# Side-chain swaps in an antibody Fv against ribonuclease VapC

The surface of ribonuclease VapC covered by this antibody Fv is made of helices and adjoining loops, along with a stretch near the C-terminus. All structures and outcomes described here are computed predictions, and none has been tested in the laboratory.

Target sequence: MAVDDIVVDAEPLIAYYWDEAGADTVDDVLEEVETGHRDGAISTVTCTEVEYVCARDDPEQASAYVDRIRNWFTVVDAETVWREAAAFKRDHTVALGDAYTLATAAEWDATAYVGADDDYDDITSVEIERFRQDGV

Starting Fv: VH: QVQLVQSGAEVKKPGASVKVSCKASGYTFTDYNIHWVRQAPGQGLEWMGRINADSGTTKYAPRLQDRVTMTRDTSTSTVYMELSSLRSEDTAVYYCARLGDRSGDDYWGQGTTVTVSS VL: DVVMTQSPLSLPVTLGQPASISCKSSQSVVKREGIQFLHWFQQRPGQSPRRLIYKASNRDSGVPDRFSGSGSGTDFTLKISRVEAEDVGVYYCMQMAEPPYTFGQGTRLEIK

Here is the predicted structure of the unmutated complex.
């Protein structure tokens, strides 16, 4: 039973890369996964999103960042979860990348580690943990 | 457009406190940290601390942590820096800054001159 | 605290000539994810600072391409390929890898 397991979405990793609000919280989670205190997984679709969003000025640095994340997280191929991702996309108002994160989390029986997007408010079949709330 | 507008200059006596405000506009206030940086006359830049505008959590430079307090008010998109037990060496220009940005831009307030003299 | 050491502290340059500023940190400014938390700022006389370079080598928006950053680990360099009159000011490196975040002493660039 993987009670502490997470599946990381793109937004936490992108916010960390750009030093946005909540970056310190993400840094703590990355340390927990790196040191083995927590198990983490990442969809190959999420890897794609993080790499191209972070590659604006320095593609090599962005690629190195994603490569290090892939060393610490279990990489889950899109092939293994695409039908469940299609169901999430069909049944909820979520972006395609989010659907893969949710499907991966469901497959792993893990928590989806996500940003502040309201699209997650209706998700009840997967546990959601947010690194940032976009509070008032 | 992003703006950080600071409160006006202050003249204080040793032992007093000063509270400088920094009003943000042109962006989602809670998405970014605000840093405070000061510069004594003729000297370099010194990082004082930062506040997470979303959570209100802070990190302070250790040599100032006993005297500095940073707060924010999300309803007015304003951060505050208060420095207590002022000394003559606290005479400086105090800046607020938003340094994290996916677009590759930083933004600074105009600076607030604080003069501590007996 | 991570100590940031710049050299030279004073840099007189002839217009149109290159300039180079060194920044050395007392420990690596590379975080565990391979990101270099080293930035360069310019402060023109009487103005607020402005970031020129972030993450060692990336120019901020609107920064002319005559500015470039390089280096890794503990040794970093800011270069100006052809100095212009508007480049007069003080240049600072800053690390944001380990709190407290720290600046170098500054390098004053002047036209001679």
């Amino acid at each position: 039973m993987a009670v502490d397991d997470i599946v990381v979405d793109a937004e936490p990793l992108i916010a960390y890369y750009w030093d946005e609000a909540g970056a310190d919280t993400v840094d703590d989670v990355l340390e927990e996964v790196e040191t083995g205190h927590r198990d983490g997984a990442i969809s190959t679709v999420t890897c794609t999103e993080v790499e191209y969003v972070c590659a604006r000025d320095d593609p090599e640095q962005a690629s190195a960042y994603v490569d290090r994340i892939r060393n610490w997280f279990t990489v889950v191929d899109a092939e293994t979860v695409w039908r469940e991702a299609a169901a999430f996309k069909r049944d909820h108002t979520v972006a395609l990348g989010d659907a893969y994160t949710l499907a991966t989390a469901a497959e792993w029986d893990a928590t989806a580690y996500v940003g502040a997007d309201d699209d997650y408010d209706d998700i009840t079949s997967v546990e959601i943990e947010r690194f940032r709330q976009d509070g008032v | 457009q992003v703006q950080l507008v600071q409160s006006g200059a202050e003249v204080k006596k040793p032992g007093a406190s000063v509270k400088v405000s920094c009003k943000a506009s042109g962006y989602t206030f809670t998405d970014y940290n605000i840093h405070w940086v000061r510069q004594a006359p003729g000297q370099g830049l010194e990082w004082m601390g930062r506040i997470n505008a979303d959570s209100g959590t802070t990190k302070y430079a250790p040599r100032l942590q006993d005297r500095v307090t940073m707060t924010r008010d999300t309803s007015t998109s304003t951060v505050y820096m208060e420095l207590s037990s002022l000394r003559s060496e606290d005479t400086a220009v105090y800046y607020c800054a938003r340094l994290g940005d996916r677009s590759g831009d930083d933004y600074w307030g105009q600076g607030t001159t604080v003069t501590v003299s007996s | 605290d991570v100590v940031m050491t710049q050299s030279p502290l004073s840099l007189p340059v002839t217009l149109g000539q290159p300039a180079s500023i060194s920044c050395k940190s007392s420990q690596s400014v590379v975080k565990r994810e391979g990101i270099q938390f080293l930035h360069w700022f310019q402060q023109r006389p009487g103005q607020s600072p402005r970031r020129l370079i972030y993450k060692a080598s990336n120019r901020d928006s609107g920064v002319p391409d005559r500015f470039s950053g390089s280096g890794s680990g503990t040794d970093f360099t800011l270069k100006i390929s052809r100095v212009e009159a508007e480049d007069v000011g003080v240049y600072y490196c800053m690390q944001m890898a380990e709190p407290p975040y720290t600046f170098g002493q500054g390098t004053r660039l002047e036209i001679k």

Binder residues are marked HC (heavy chain) or LC (light chain), and unmarked residues belong to the target. Numbering runs sequentially along each chain, without an antibody scheme. Each variant is built on and compared with the baseline, the best design so far.

(1) LC E33L is predicted to bind much more tightly. In CDR-L1, the glutamate hydrogen-bonds to Y16 but lies against L30, Y65 and W72, close to the like charge of D27. Leucine gives up the hydrogen bond, keeps the packing and also reaches R68 and I69. A hydrocarbon side chain probably suits this largely hydrophobic pocket because it avoids both burying a charge and repelling D27. This variant becomes the baseline.

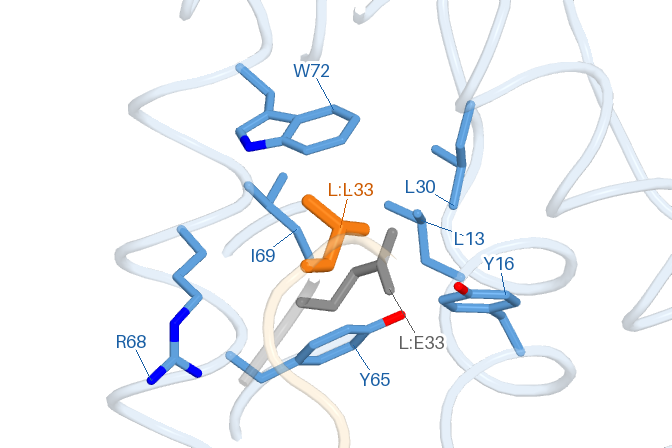
LC E33L among Y16, L30, Y65, R68, I69 and W72, with the old side chain gray, the new one orange and target residues blue. In every panel, a dashed line is a polar contact in that particular model; the text counts only contacts that most of the models share.

(2) With HC D101W + LC G34W, computed binding goes down sharply. In the baseline, HC D101 of CDR-H3 rests on W18 and shares a backbone hydrogen bond with it, while LC G34 only grazes R68. The variant cannot be placed reliably on the target, so its contacts offer no explanation, although either tryptophan may be too large for its site.

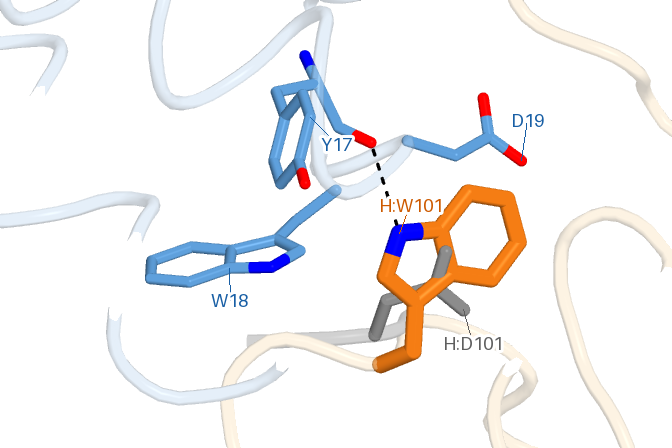
HC D101W with target residues Y17, W18 and D19.

(3) Predicted binding is greatly reduced by HC G104R + LC L33W. The arginine in CDR-H3 forms a salt bridge with D57 but presses against positively charged R56, which the glycine hardly reaches. The tryptophan retains the leucine's partners and adds F73, while neighbouring LC R32 loses its packing against L30 and W72. Charge repulsion, crowding of the pocket or both could be responsible.

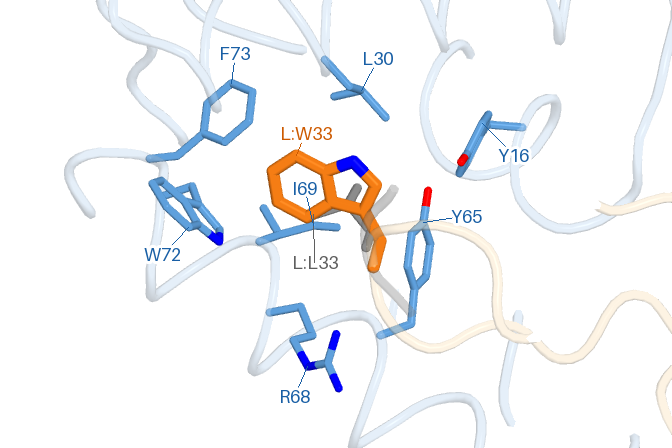
LC L33W among Y16, L30, Y65, R68, I69, W72 and F73.

(4) HC Y32R + HC R102S is predicted to bind far more weakly. HC Y32 in CDR-H1 has only marginal contact with E20 and A21, whereas HC R102 in CDR-H3 lies against W18 and forms a salt bridge with E20. Serine has neither the reach nor the charge for that role. This is a plausible cause, but the swaps come together and the variant yields no dependable bound structure.

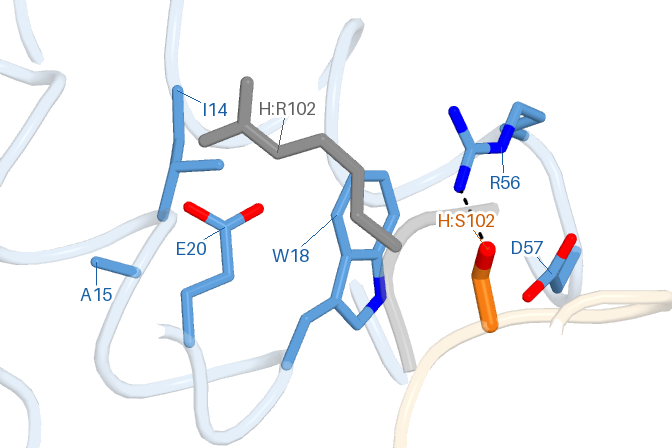
HC R102S with I14, W18, E20 and R56.

(5) HC S103D leaves predicted binding essentially unchanged. At this CDR-H3 position, serine and aspartate alike only brush R56, and the added negative charge forms no salt bridge. The swap is not kept.

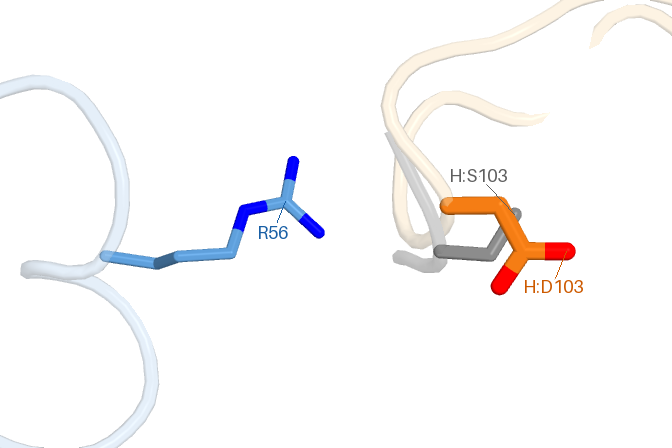
HC S103D beside R56.

(6) Computed binding goes down steeply with HC D54T. The aspartate in CDR-H2 sits against Q133 and hydrogen-bonds to its backbone, while threonine makes only glancing contact with Q133 and D134. The branched side chain probably cannot put a polar group where the target's C-terminal stretch needs one.

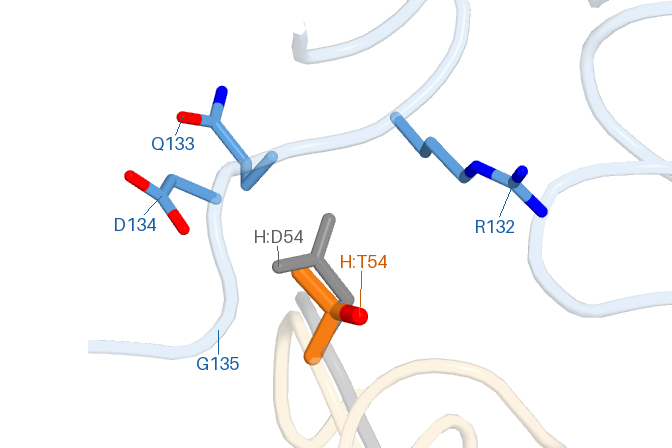
HC D54T alongside R132, Q133, D134 and G135.

(7) Predicted binding is improved by HC N33Y + HC N52D. Both asparagines scarcely reach the loop around A21 and G22. The tyrosine in CDR-H1 lies across D19, E20 and A21, hydrogen-bonding to the backbone of A23 and D24 and to the D24 side chain. The aspartate in CDR-H2 meets A21 and hydrogen-bonds to the G22 backbone, and HC K59 gains a salt bridge with D24. Fuller coverage of the loop probably explains the gain, though the share of each swap is unknown. Both join LC E33L in the baseline.

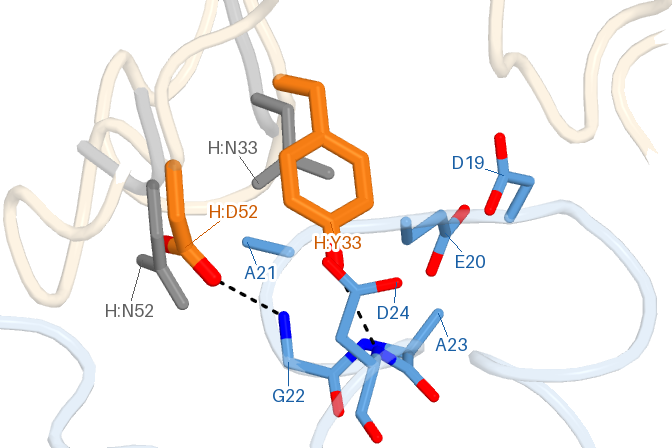
HC N33Y + HC N52D with the target segment from D19 to D24.

(8) HC D31N + HC D54N is predicted to bind about as tightly as the baseline. HC N31 keeps the backbone hydrogen bond with A21, shedding both a salt bridge with R132 and an unfavourable approach to D134. HC N54 loses the contacts with D134 and G135 but still hydrogen-bonds to the Q133 backbone. Set beside variant 6, this suggests that the bond to Q133 matters more than the charge at HC position 54. The baseline stays as it is.

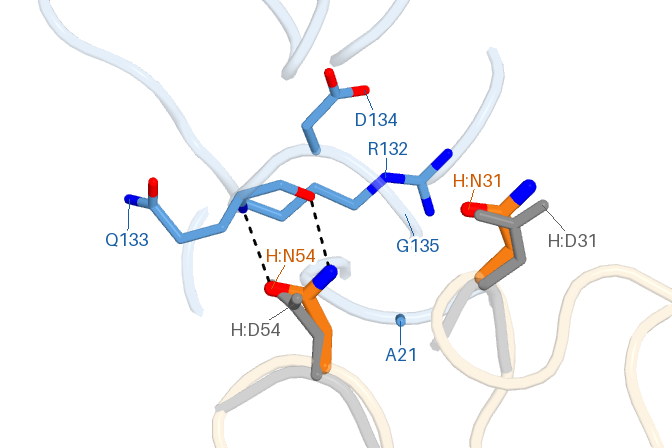
HC D31N + HC D54N with A21, R132, Q133, D134 and G135.

(9) With HC Y33R + HC G104A, predicted binding is reduced. Arginine trades the tyrosine's packing and hydrogen bonds for salt bridges with D19 and D24. The alanine, like the glycine before it, hardly engages the target. Charge pairing may be a poor substitute for the ring's fit along the loop, though an effect of the alanine cannot be excluded.

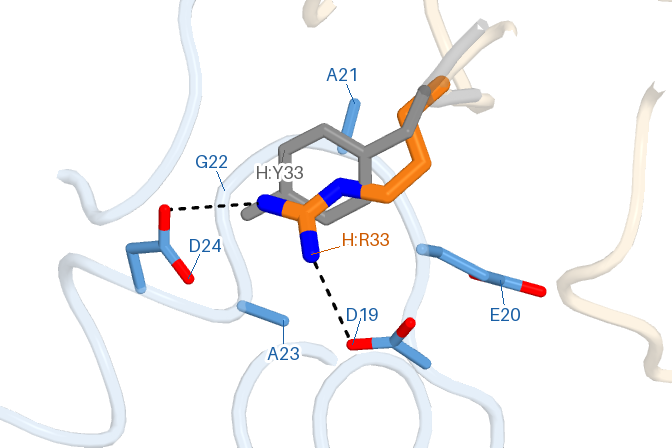
HC Y33R with D19, E20, A21 and D24.

(10) HC Y33K + LC G34Q is predicted to bind much more weakly. Lysine also pairs with D19 and D24 and still touches E20, but the tyrosine's hydrogen bonds disappear, as does the salt bridge from HC K59 to D24. The glutamine lies against R68, which glycine only skims. This second loss with a positive residue at HC position 33 suggests a preference for tyrosine, although replacing a flexible CDR-L1 glycine may add its own cost.

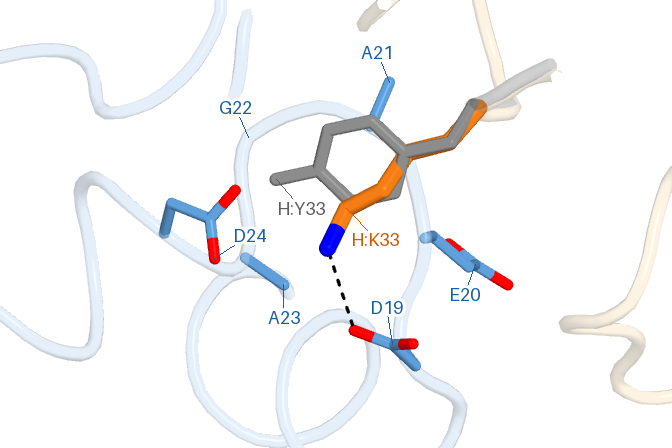
HC Y33K beside target residues D19 through D24.

(11) Computed binding goes down with LC R32S. The arginine in CDR-L1 forms salt bridges with D27, E31 and E34 along one helix face. Serine stays in contact with Y16, L30 and W72 and hydrogen-bonds to D27, but cannot replace those bridges. Although LC K31 picks up a salt bridge with D27, the acidic face appears to favour a long, positive side chain at LC position 32.

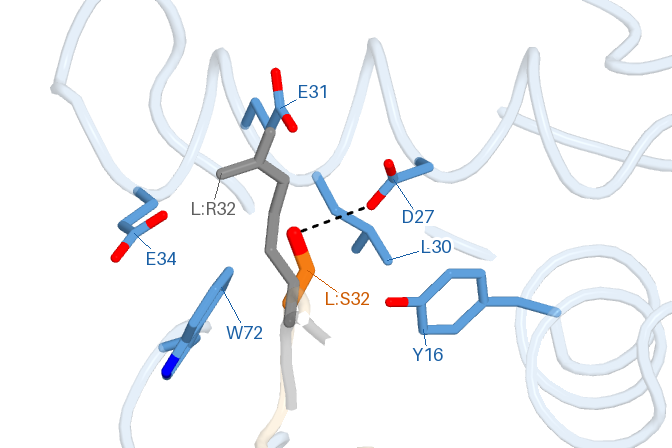
LC R32S with Y16, D27, L30, E31, E34 and W72.

(12) For HC K59R + LC R32K, predicted binding is about the same. HC R59 preserves the salt bridge with D24. LC K32 keeps those with D27 and E31 and the packing against L30 and W72, but no longer reaches E34. Both swaps conserve positive charge on a long side chain, which probably explains the tolerance. Neither is carried forward.

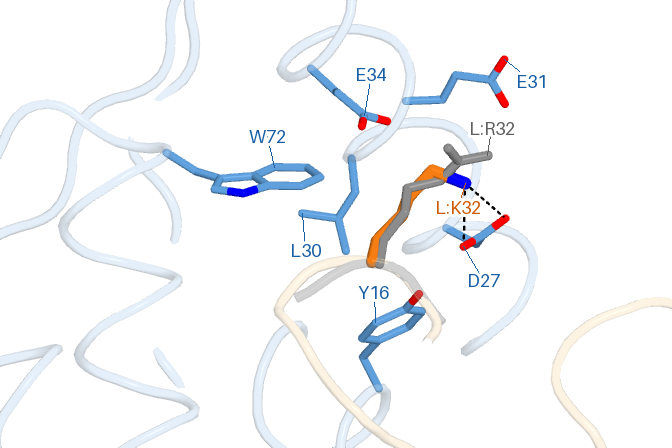
LC R32K among Y16, D27, L30, E31, E34 and W72.

(13) HC D31N + LC F37A is predicted to bind more tightly. The asparagine again holds the A21 backbone while losing both the attraction to R132 and the repulsion from D134. In CDR-L1, the phenylalanine rests on D19, whereas alanine makes no stable target contact, and LC K31 now forms a salt bridge with D19. Removing the ring may give that lysine access. HC D31N brings no gain in variant 8, but it has a different partner there, so neither swap can be credited alone. Both enter the baseline.

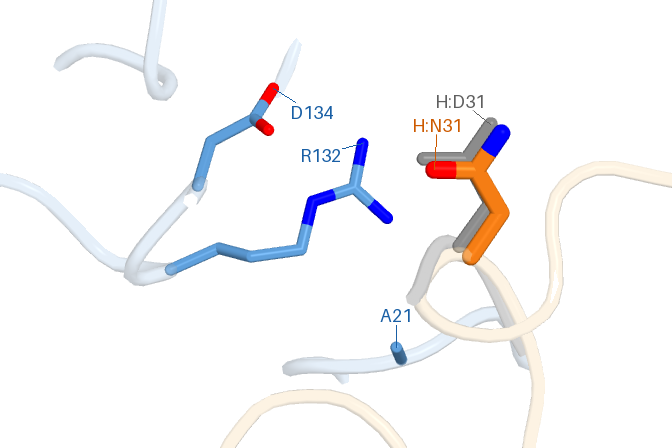
HC D31N with A21, R132 and D134.

(14) Predicted binding is reduced with HC D52F + HC S103D. Phenylalanine still meets A21 but cannot make the aspartate's hydrogen bond to G22, and the bonds from HC Y33 to A23 and from HC D54 to Q133 are also lost. HC D103 turns a faint contact with R56 into a salt bridge. Because HC S103D alone is neutral on an earlier baseline, the bulky ring is the likelier cause. The baseline is retained.

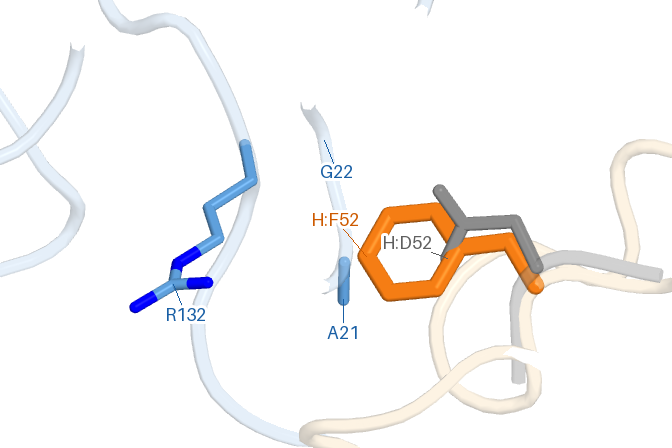
HC D52F with A21, G22 and R132.

The best design overall is variant 13, which carries HC D31N + HC N33Y + HC N52D + LC E33L + LC F37A. It is predicted to bind much more tightly than the starting Fv, and its interface is modelled with confidence.

Final Fv: VH: QVQLVQSGAEVKKPGASVKVSCKASGYTFTNYYIHWVRQAPGQGLEWMGRIDADSGTTKYAPRLQDRVTMTRDTSTSTVYMELSSLRSEDTAVYYCARLGDRSGDDYWGQGTTVTVSS VL: DVVMTQSPLSLPVTLGQPASISCKSSQSVVKRLGIQALHWFQQRPGQSPRRLIYKASNRDSGVPDRFSGSGSGTDFTLKISRVEAEDVGVYYCMQMAEPPYTFGQGTRLEIK

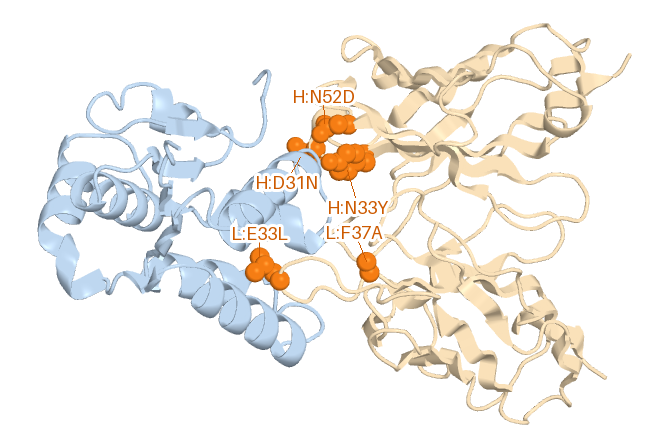
The final complex, with the target pale blue, the binder pale orange and side chains that differ from the start as orange spheres.

On the helical part of this target, the predictions favour a medium-sized hydrophobic side chain, LC L33, in the pocket lined by L30, Y65, I69 and W72. Beside it they favour arginine or lysine at LC position 32, facing D27 and E31. On the loops, they favour side chains that hydrogen-bond to the target backbone: HC Y33 and HC D52 around G22 to D24, and aspartate or possibly asparagine at HC position 54 against Q133. Positive HC R50, HC K59, HC R102 and LC K31 complement the acidic cluster of D19, E20 and D24, perhaps helped by a small residue at LC position 37.

The predictions disfavour glutamate in the hydrophobic pocket, serine at LC position 32 and threonine at HC position 54. With less certainty, since the evidence comes from paired swaps, they also argue against a positive residue at HC position 33, shortening HC R102, and adding bulk at HC positions 52, 101 and 104 or LC positions 33 and 34.